# Side-chain replacements in a minibinder against ribosomal protein bL12

A lone phenylalanine is the only aromatic residue in a binding site rich in aliphatic and charged side chains. This largely helical site belongs to the target, large ribosomal subunit protein bL12 from Nitrosospira multiformis.

Target sequence: MAIAKAEILDAIANMTVLELSQLIKEMEEKFGVSAAAAAVVAAAPAAGAAAAPAEEQTEFTVMLTAVGESKVNVIKVVRAVTGLGLKEAKDLVDGAPKPVKEGIAKADAEAIQKQLAEAGATAEIK

Starting design: SPRSDADLMAILEGLLPRQAELRRAIERMRGDDSEERRRLARLYRRMEAIFEAIFERAVELENQ

The predicted pose of the binder on its target:
């Protein structure tokens, strides 16, 4: 069966706010997400102090410092540059600030920083 | 029903710009305690919750 990604995107793009609210309600029912749980916010534990194994200027680390508004696009970039699976990439992005890539050449670090910035994230090279 | 992680990711890709749109509308209503602003804010938070669920489902499908 042909999957029409463009059809899905067009449909969502053309929804009124009322239609969008209805879609979200239907998805909540389908995925078992309770609307009454709006008071429950996922708390991020303060875990995962990063080791700093880098040596002088020959190995660089790209730190993802802020995700921005396009979490899905940031996750796609992280998957592309790290080779991580979807869950691992999502966990990395959710746990920001976190290192995305360590022990790489400066040019590679700059390329990754640019890709993350294009996705709407903020990244630093250390 | 969405049965592949590609379908779920397409849904997320469509919803993200709409959520950003809601955020900007809510920001333009800053200082306005209207029912409309509260409705948009609730929808925004509901979208955040459903995004996580859709993403977790996509992860499950990828790992099968």
């Amino acid at each position: 069966m042909a999957i029409a990604k463009a059809e899905i995107l067009d449909a969502i793009a053309n929804m009124t706010v009322l239609e969008l609210s209805q879609l979200i309600k239907e998805m909540e029912e389908k995925f078992g997400v309770s609307a009454a749980a709006a008071a429950v916010v996922a708390a991020a534990p303060a875990a995962g102090a990063a080791a700093a194994p880098a040596e002088e200027q020959t190995e660089f680390t790209v730190m993802l410092t802020a995700v921005g508004e396009s979490k899905v696009n940031v996750i796609k970039v992280v998957r592309a540059v790290t080779g991580l699976g979807l869950k691992e990439a999502k966990d990395l992005v959710d746990g920001a600030p976190k290192p995305v890539k360590e022990g790489i050449a400066k040019a590679d670090a700059e390329a990754i920083q640019k890709q993350l910035a294009e996705a709407g994230a903020t990244a630093e090279i250390k | 029903s969405p049965r592949s992680d590609a379908d779920l990711m397409a849904i997320l890709e469509g919803l993200l710009p709409r959520q950003a749109e809601l955020r900007r509308a809510i920001e333009r209503m800053r200082g306005d305690d209207s029912e409309e602003r509260r409705r948009l804010a609730r929808l925004y938070r509901r979208m955040e919750a459903i995004f996580e669920a859709i993403f977790e489902r996509a992860v499950e499908l990828e790992n099968q």

The binder has 64 residues and meets the target with two helices. Both contact the target's N-terminal region, which includes the phenylalanine, F31, and both reach a second patch around target V72 and L86. All structures and binding effects here come from predicting and assessing the complex by computer, not from measurement.

## 1. R to D at position 46

Replacing R with D at position 46 is expected to hurt binding severely. In the starting design, this helix 2 arginine forms a salt bridge with target E28, hydrogen-bonds to S21 and rests against I24. With aspartate, the binder cannot be placed reliably on the target, plausibly because a short acid loses those interactions and repels E28. Arginine stays.

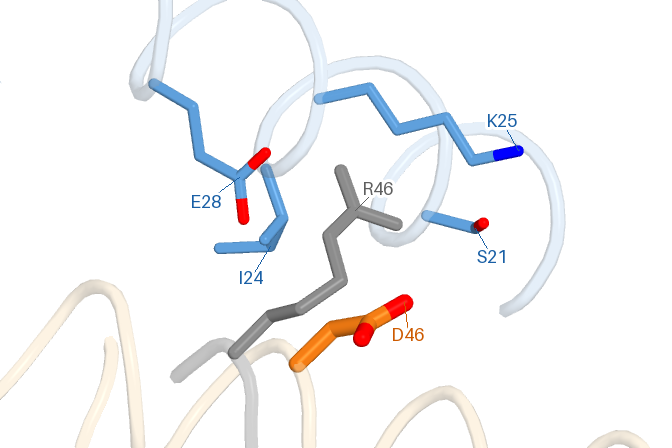
R to D at position 46, with the old side chain gray, the new one orange and target S21, I24, K25 and E28 blue. Throughout, dashed lines are the polar contacts of just the one model drawn; the text counts only contacts that most of the models share.

## 2. R to L at position 3, D to M at 7, I to V at 50

Together, R to L at position 3, D to M at 7 and I to V at 50 are expected to help. Loop residue 3, previously without a steady partner, now lies against target K30. In helix 1, residue 7 trades a glancing contact with target I3 for packing against I8. In helix 2, the smaller valine keeps target I24, M27 and E28 but gives up F31 and V33. Added nonpolar contact may explain the gain, though no replacement can be credited alone. All three are carried forward.

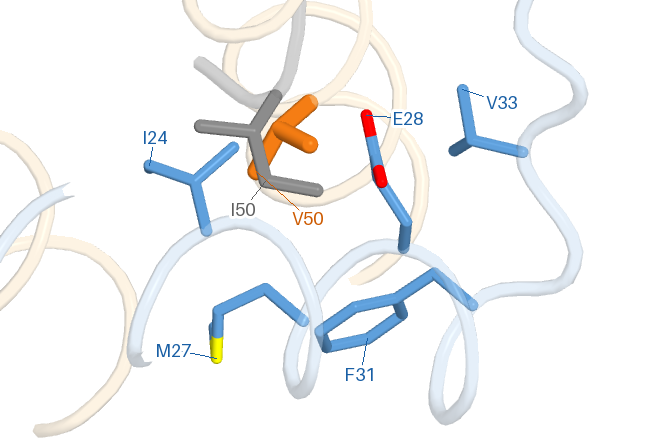
I to V at position 50, with target I24, M27, E28, F31 and V33.

## 3. F to E at position 55

With F to E at position 55, the design is expected to be a much weaker binder than the best design so far. The helix 2 phenylalanine sits among target V72, I75, K76 and L86, whereas the glutamate design yields no dependable complex. Burying a charge in this mostly nonpolar patch is probably costly, and phenylalanine remains.

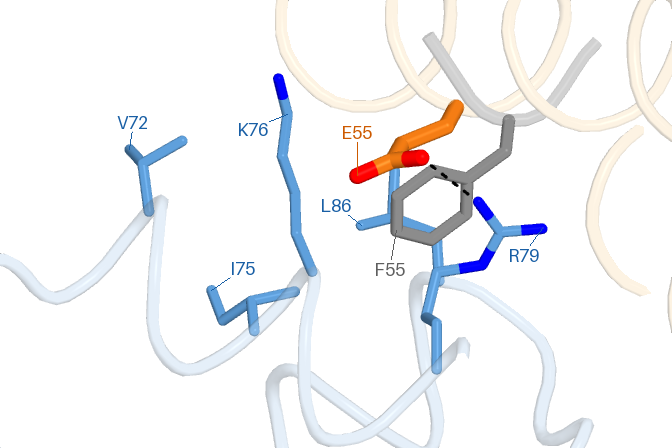
F to E at position 55, with target V72, I75, K76, R79 and L86.

## 4. F to I at position 51

The replacement of F with I at position 51 is expected to help. Both side chains only graze target L86 from helix 2, so the contacts do not explain the gain. Isoleucine joins the best design so far.

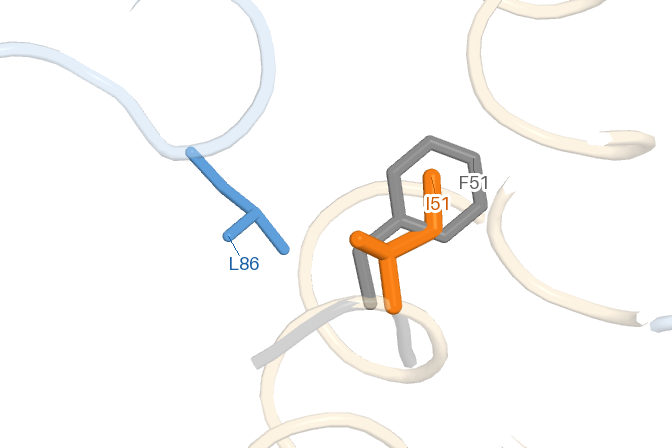
F to I at position 51, beside target L86.

## 5. L to I at position 22

Changing L to I at position 22 is expected to leave binding about the same. The helix 1 leucine has no consistent target contact, and isoleucine just brushes target L20. Elsewhere, binder L15 gains target I24 and binder A49 gains target A38. The position seems too peripheral for the choice of isomer to matter, and leucine is kept.

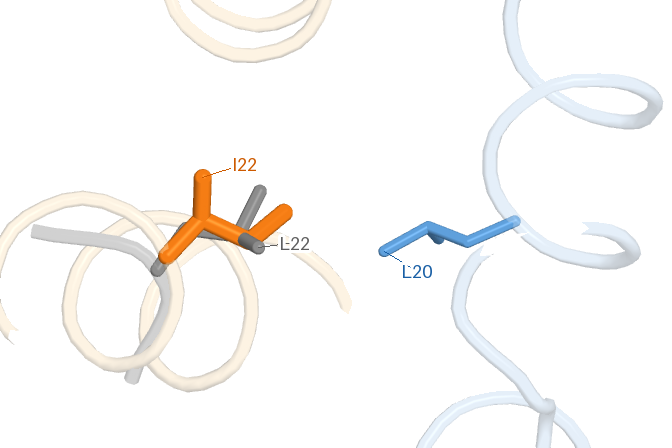
L to I at position 22, beside target L20.

## 6. I to W at position 54

The design with I to W at position 54 is expected to be a weaker binder. Isoleucine contacts target F31 from helix 2, and tryptophan reaches M27 as well. However, binder I11 loses target M27, and binder L15 trades target I12 for M27. The large ring may disturb the packing of helix 1, and it is not adopted.

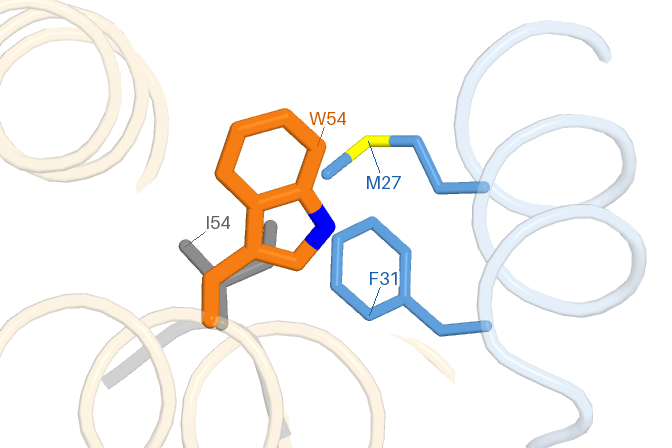
I to W at position 54, with target M27 and F31.

## 7. D to I at position 5

With D to I at position 5, the design is expected to be a stronger binder. The helix 1 aspartate has no steady partner, and isoleucine only skims target V72. Further along, binder M9 gains target K90 and binder E13 gains target L9, so a nonpolar residue here may help indirectly by settling the helix. This becomes the best design so far.

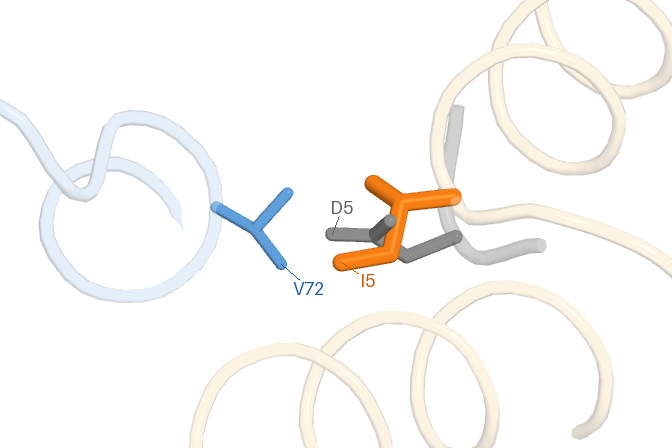
D to I at position 5, beside target V72.

## 8. E to D at position 13

Shortening E to D at position 13 is expected to make little difference. Both acids lie against target L9 from helix 1, but the salt bridge moves from target K5 to K90, and aspartate comes near the like charge of target D94. One ion pair appears to stand in for the other. Glutamate is retained.

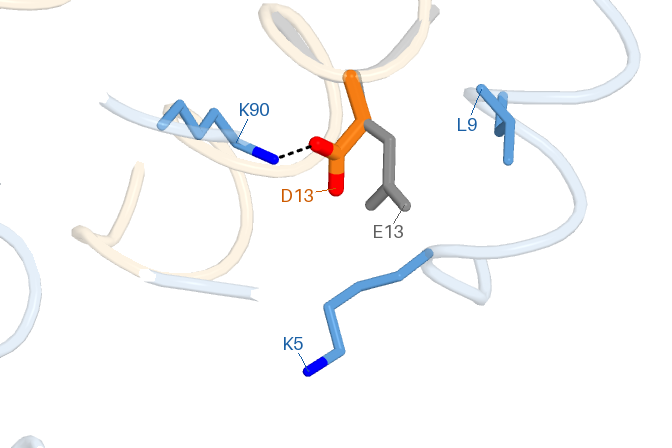
E to D at position 13, with target K5, L9 and K90.

## 9. F to Y at position 55

Replacing F with Y at position 55 is expected to hurt greatly. Tyrosine keeps the ring's contacts with target V72, I75, K76 and L86 and adds hydrogen bonds to the backbone of V72 and K76, while binder M9 loses target K90. As with glutamate, the patch seems to disfavor a polar group, and the new bonds may not repay the cost of burying a hydroxyl. Phenylalanine stays.

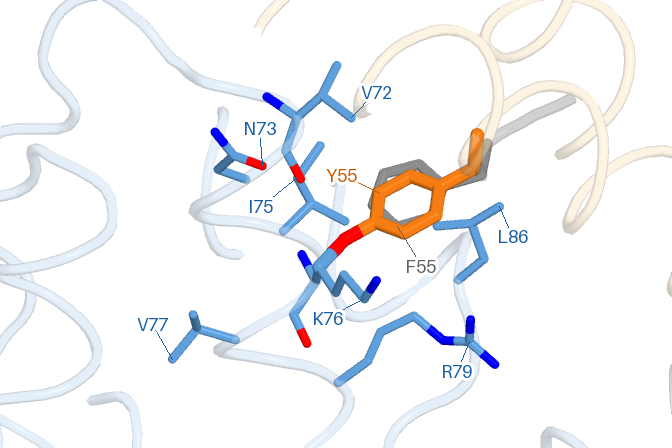
F to Y at position 55, with target residues including V72, I75, K76 and L86.

## 10. E to W at position 52

The design carrying E to W at position 52 is expected to be a far weaker binder. A salt bridge from helix 2 to target R79 gives way to simple packing on that arginine. Binder L12 gains target L86, and binder E13 loses target L9. The ring is probably a poor substitute for charge pairing, and glutamate remains.

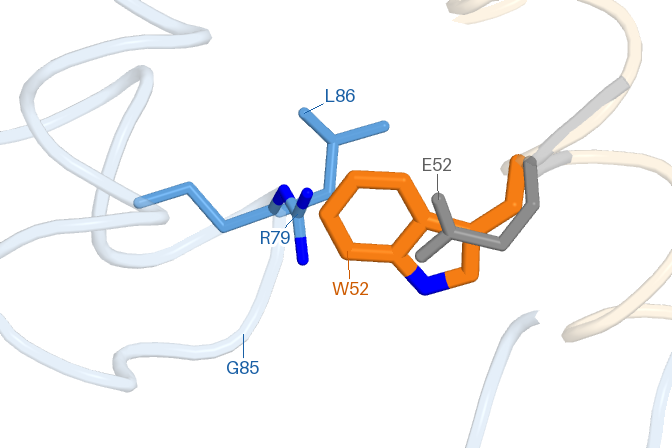
E to W at position 52, with target R79, G85 and L86.

## 11. A to M at position 53

Changing A to M at position 53 is expected to hurt. Alanine in helix 2 makes only light contact with target F31 and V33, while methionine packs against both. The added contact does not account for the loss, although crowding is possible. Alanine is kept.

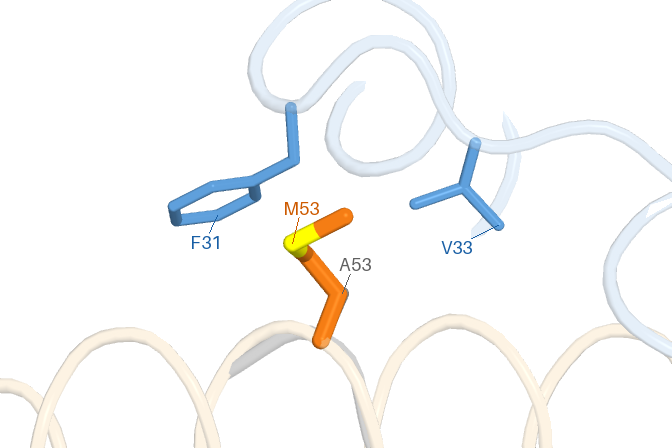
A to M at position 53, with target F31 and V33.

## 12. E to Q at position 62

With E to Q at position 62, predicted binding is essentially unchanged. Near the end of helix 2, glutamine keeps the contact with target S70, loses the hydrogen bond to it and adds packing against N73. These changes may cancel, and glutamate stays.

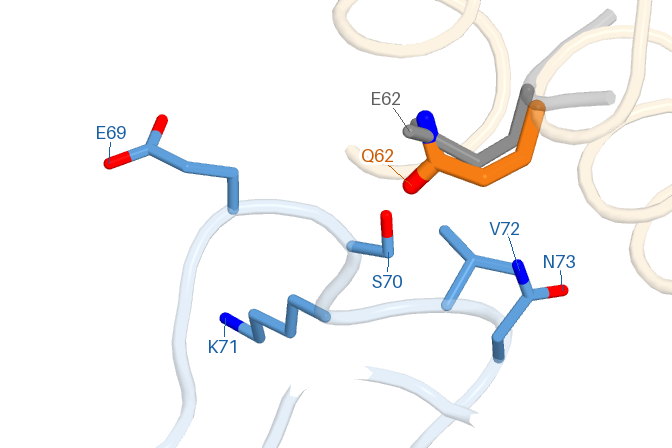
E to Q at position 62, with target E69 through N73.

## 13. G to W at position 14

Replacing G with W at position 14 is expected to hurt badly. Glycine in helix 1 lightly touches target L9 and I12. Tryptophan contacts target I12, A13, M15 and L20 and hydrogen-bonds to the I12 backbone, while binder A10 and L12 also gain contacts. In exchange, binder R18 loses its own bond to that backbone, binder L15 loses target I12 and binder E13 loses target L9. The ring appears to displace better interactions than it supplies, and glycine remains.

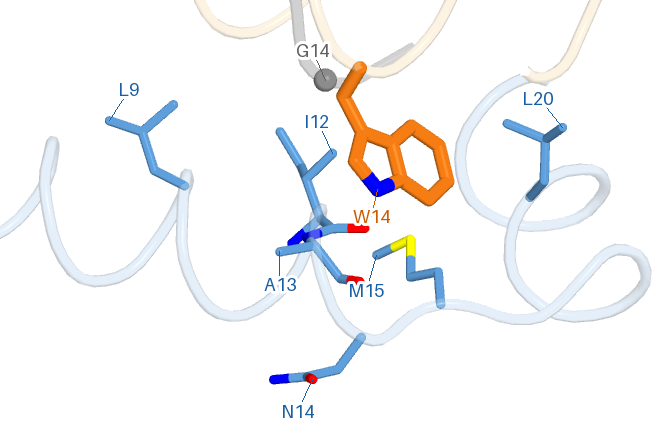
G to W at position 14, with target L9, I12, A13, N14, M15 and L20.

## 14. E to M at position 13, V to F at 50, E to N at 62

The design combining E to M at position 13, V to F at 50 and E to N at 62 is expected to be a much weaker binder. Residue 13 gives up its salt bridge with target K5 and its contact with L9, moving to L86 and K90. Residue 50 meets the same target residues with more bulk, and residue 62 keeps its bond to target S70 while adding V72. Other contacts shift, with binder L43 losing target I24. Lost charge pairing or crowding could contribute, but the causes cannot be separated. None of the three is kept.

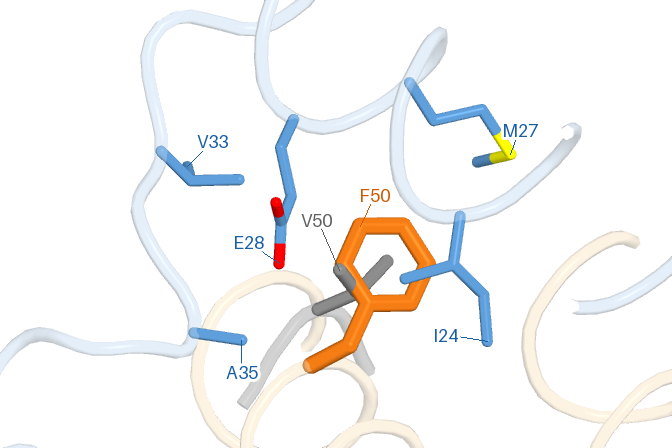
V to F at position 50, with target I24, M27, E28, V33 and A35.

## 15. I to L at position 5

Changing I to L at position 5 is expected to be roughly neutral. Either residue only brushes target V72. Binder A10 gains target I8, and binder E62 moves its hydrogen bond from target S70 to the V72 backbone. Nonpolar character seems to matter more here than branching, and isoleucine is retained.

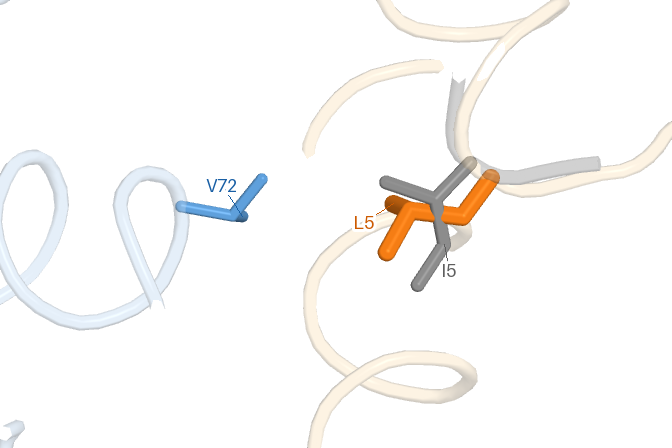
I to L at position 5, beside target V72.

## 16. L to F at position 8, A to W at 49, I to L at 51

Together, L to F at position 8, A to W at 49 and I to L at 51 are expected to hurt. Residue 8 in helix 1 still rests on target F31. In helix 2, residue 49 grazes target A38 as well as V33, and residue 51 still skims target L86. Binder A10, L12 and A53 gain contacts, while binder L3 and M9 lose target K30 and K90, respectively. These mixed changes point to no single cause, and the set is dropped.

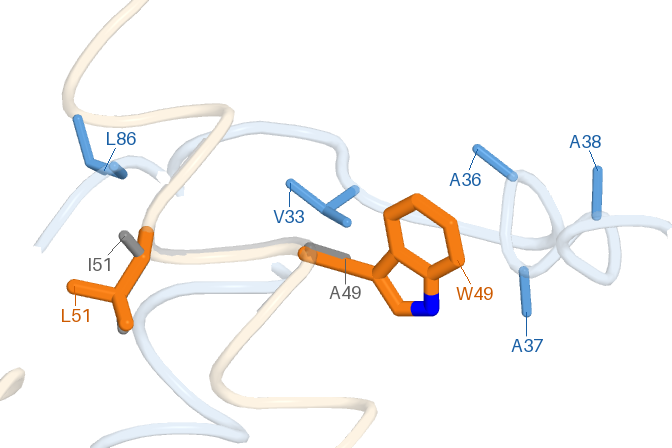
A to W at position 49 and I to L at position 51, with target V33, A36, A37, A38 and L86.

## 17. M to W at position 47

With M to W at position 47, the design is expected to be a far weaker binder. Both side chains contact target L20 and I24, but binder L43, one turn away on helix 2, loses target S21 and I24. A flexible methionine probably fits where a rigid ring pushes its neighbor off the target. Methionine stays.

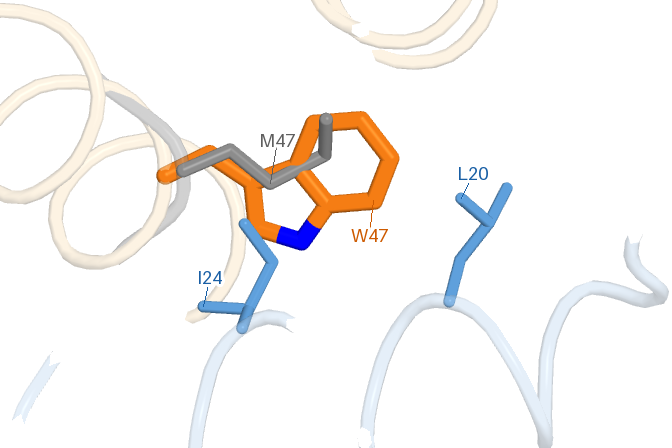
M to W at position 47, with target L20 and I24.

## 18. E to N at position 13, E to D at 52, R to G at 57

The combination of E to N at position 13, E to D at 52 and R to G at 57 is expected to hurt. Residue 13 exchanges its salt bridge with target K5 and its contact with L9 for a hydrogen bond to K90. Residue 52 still pairs with target R79, but residue 57 loses target F31 and binder L3 loses target K30. Glycine may also loosen helix 2, though no individual effect is isolated. These replacements are not adopted.

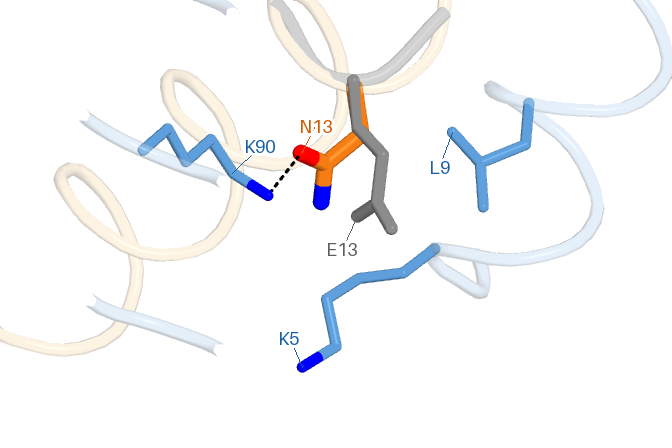
E to N at position 13, with target K5, L9 and K90.

## The best design and what the target favors

Design 7 is the best overall and is expected to be a much stronger binder than the start. Its interface is predicted with confidence, and it carries R to L at position 3, D to I at 5, D to M at 7, I to V at 50 and F to I at 51.

Final design: SPLSIAMLMAILEGLLPRQAELRRAIERMRGDDSEERRRLARLYRRMEAVIEAIFERAVELENQ

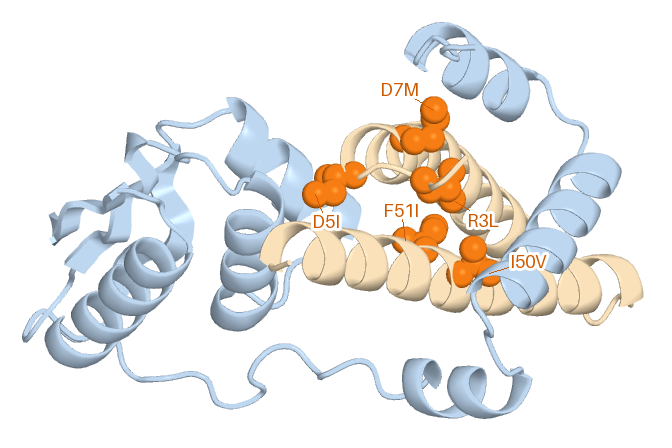
The final complex, with the target pale blue, the binder pale orange and side chains that differ from the start as orange spheres.

The predictions favor a closely fitted nonpolar face supported by salt bridges. The clearest preferences are for phenylalanine at binder position 55, against target V72, I75, K76 and L86, and methionine at 47, against target L20 and I24. Arginine at 46 and an acid at 52 complement target E28 and R79, while either acid at 13 finds a target lysine.

Around these positions, the predictions favor moderate nonpolar side chains: isoleucine or leucine at 5, isoleucine at 51 and 54, and binder L3, M7 and V50 as a set. Conservative replacements are tolerated at 22 and 62. The predictions argue against an acid at 46, a charge or hydroxyl at 55, tryptophan at 14, 47, 52 or 54, and methionine at 53. On this target, extra bulk often adds modelled contacts while weakening expected binding.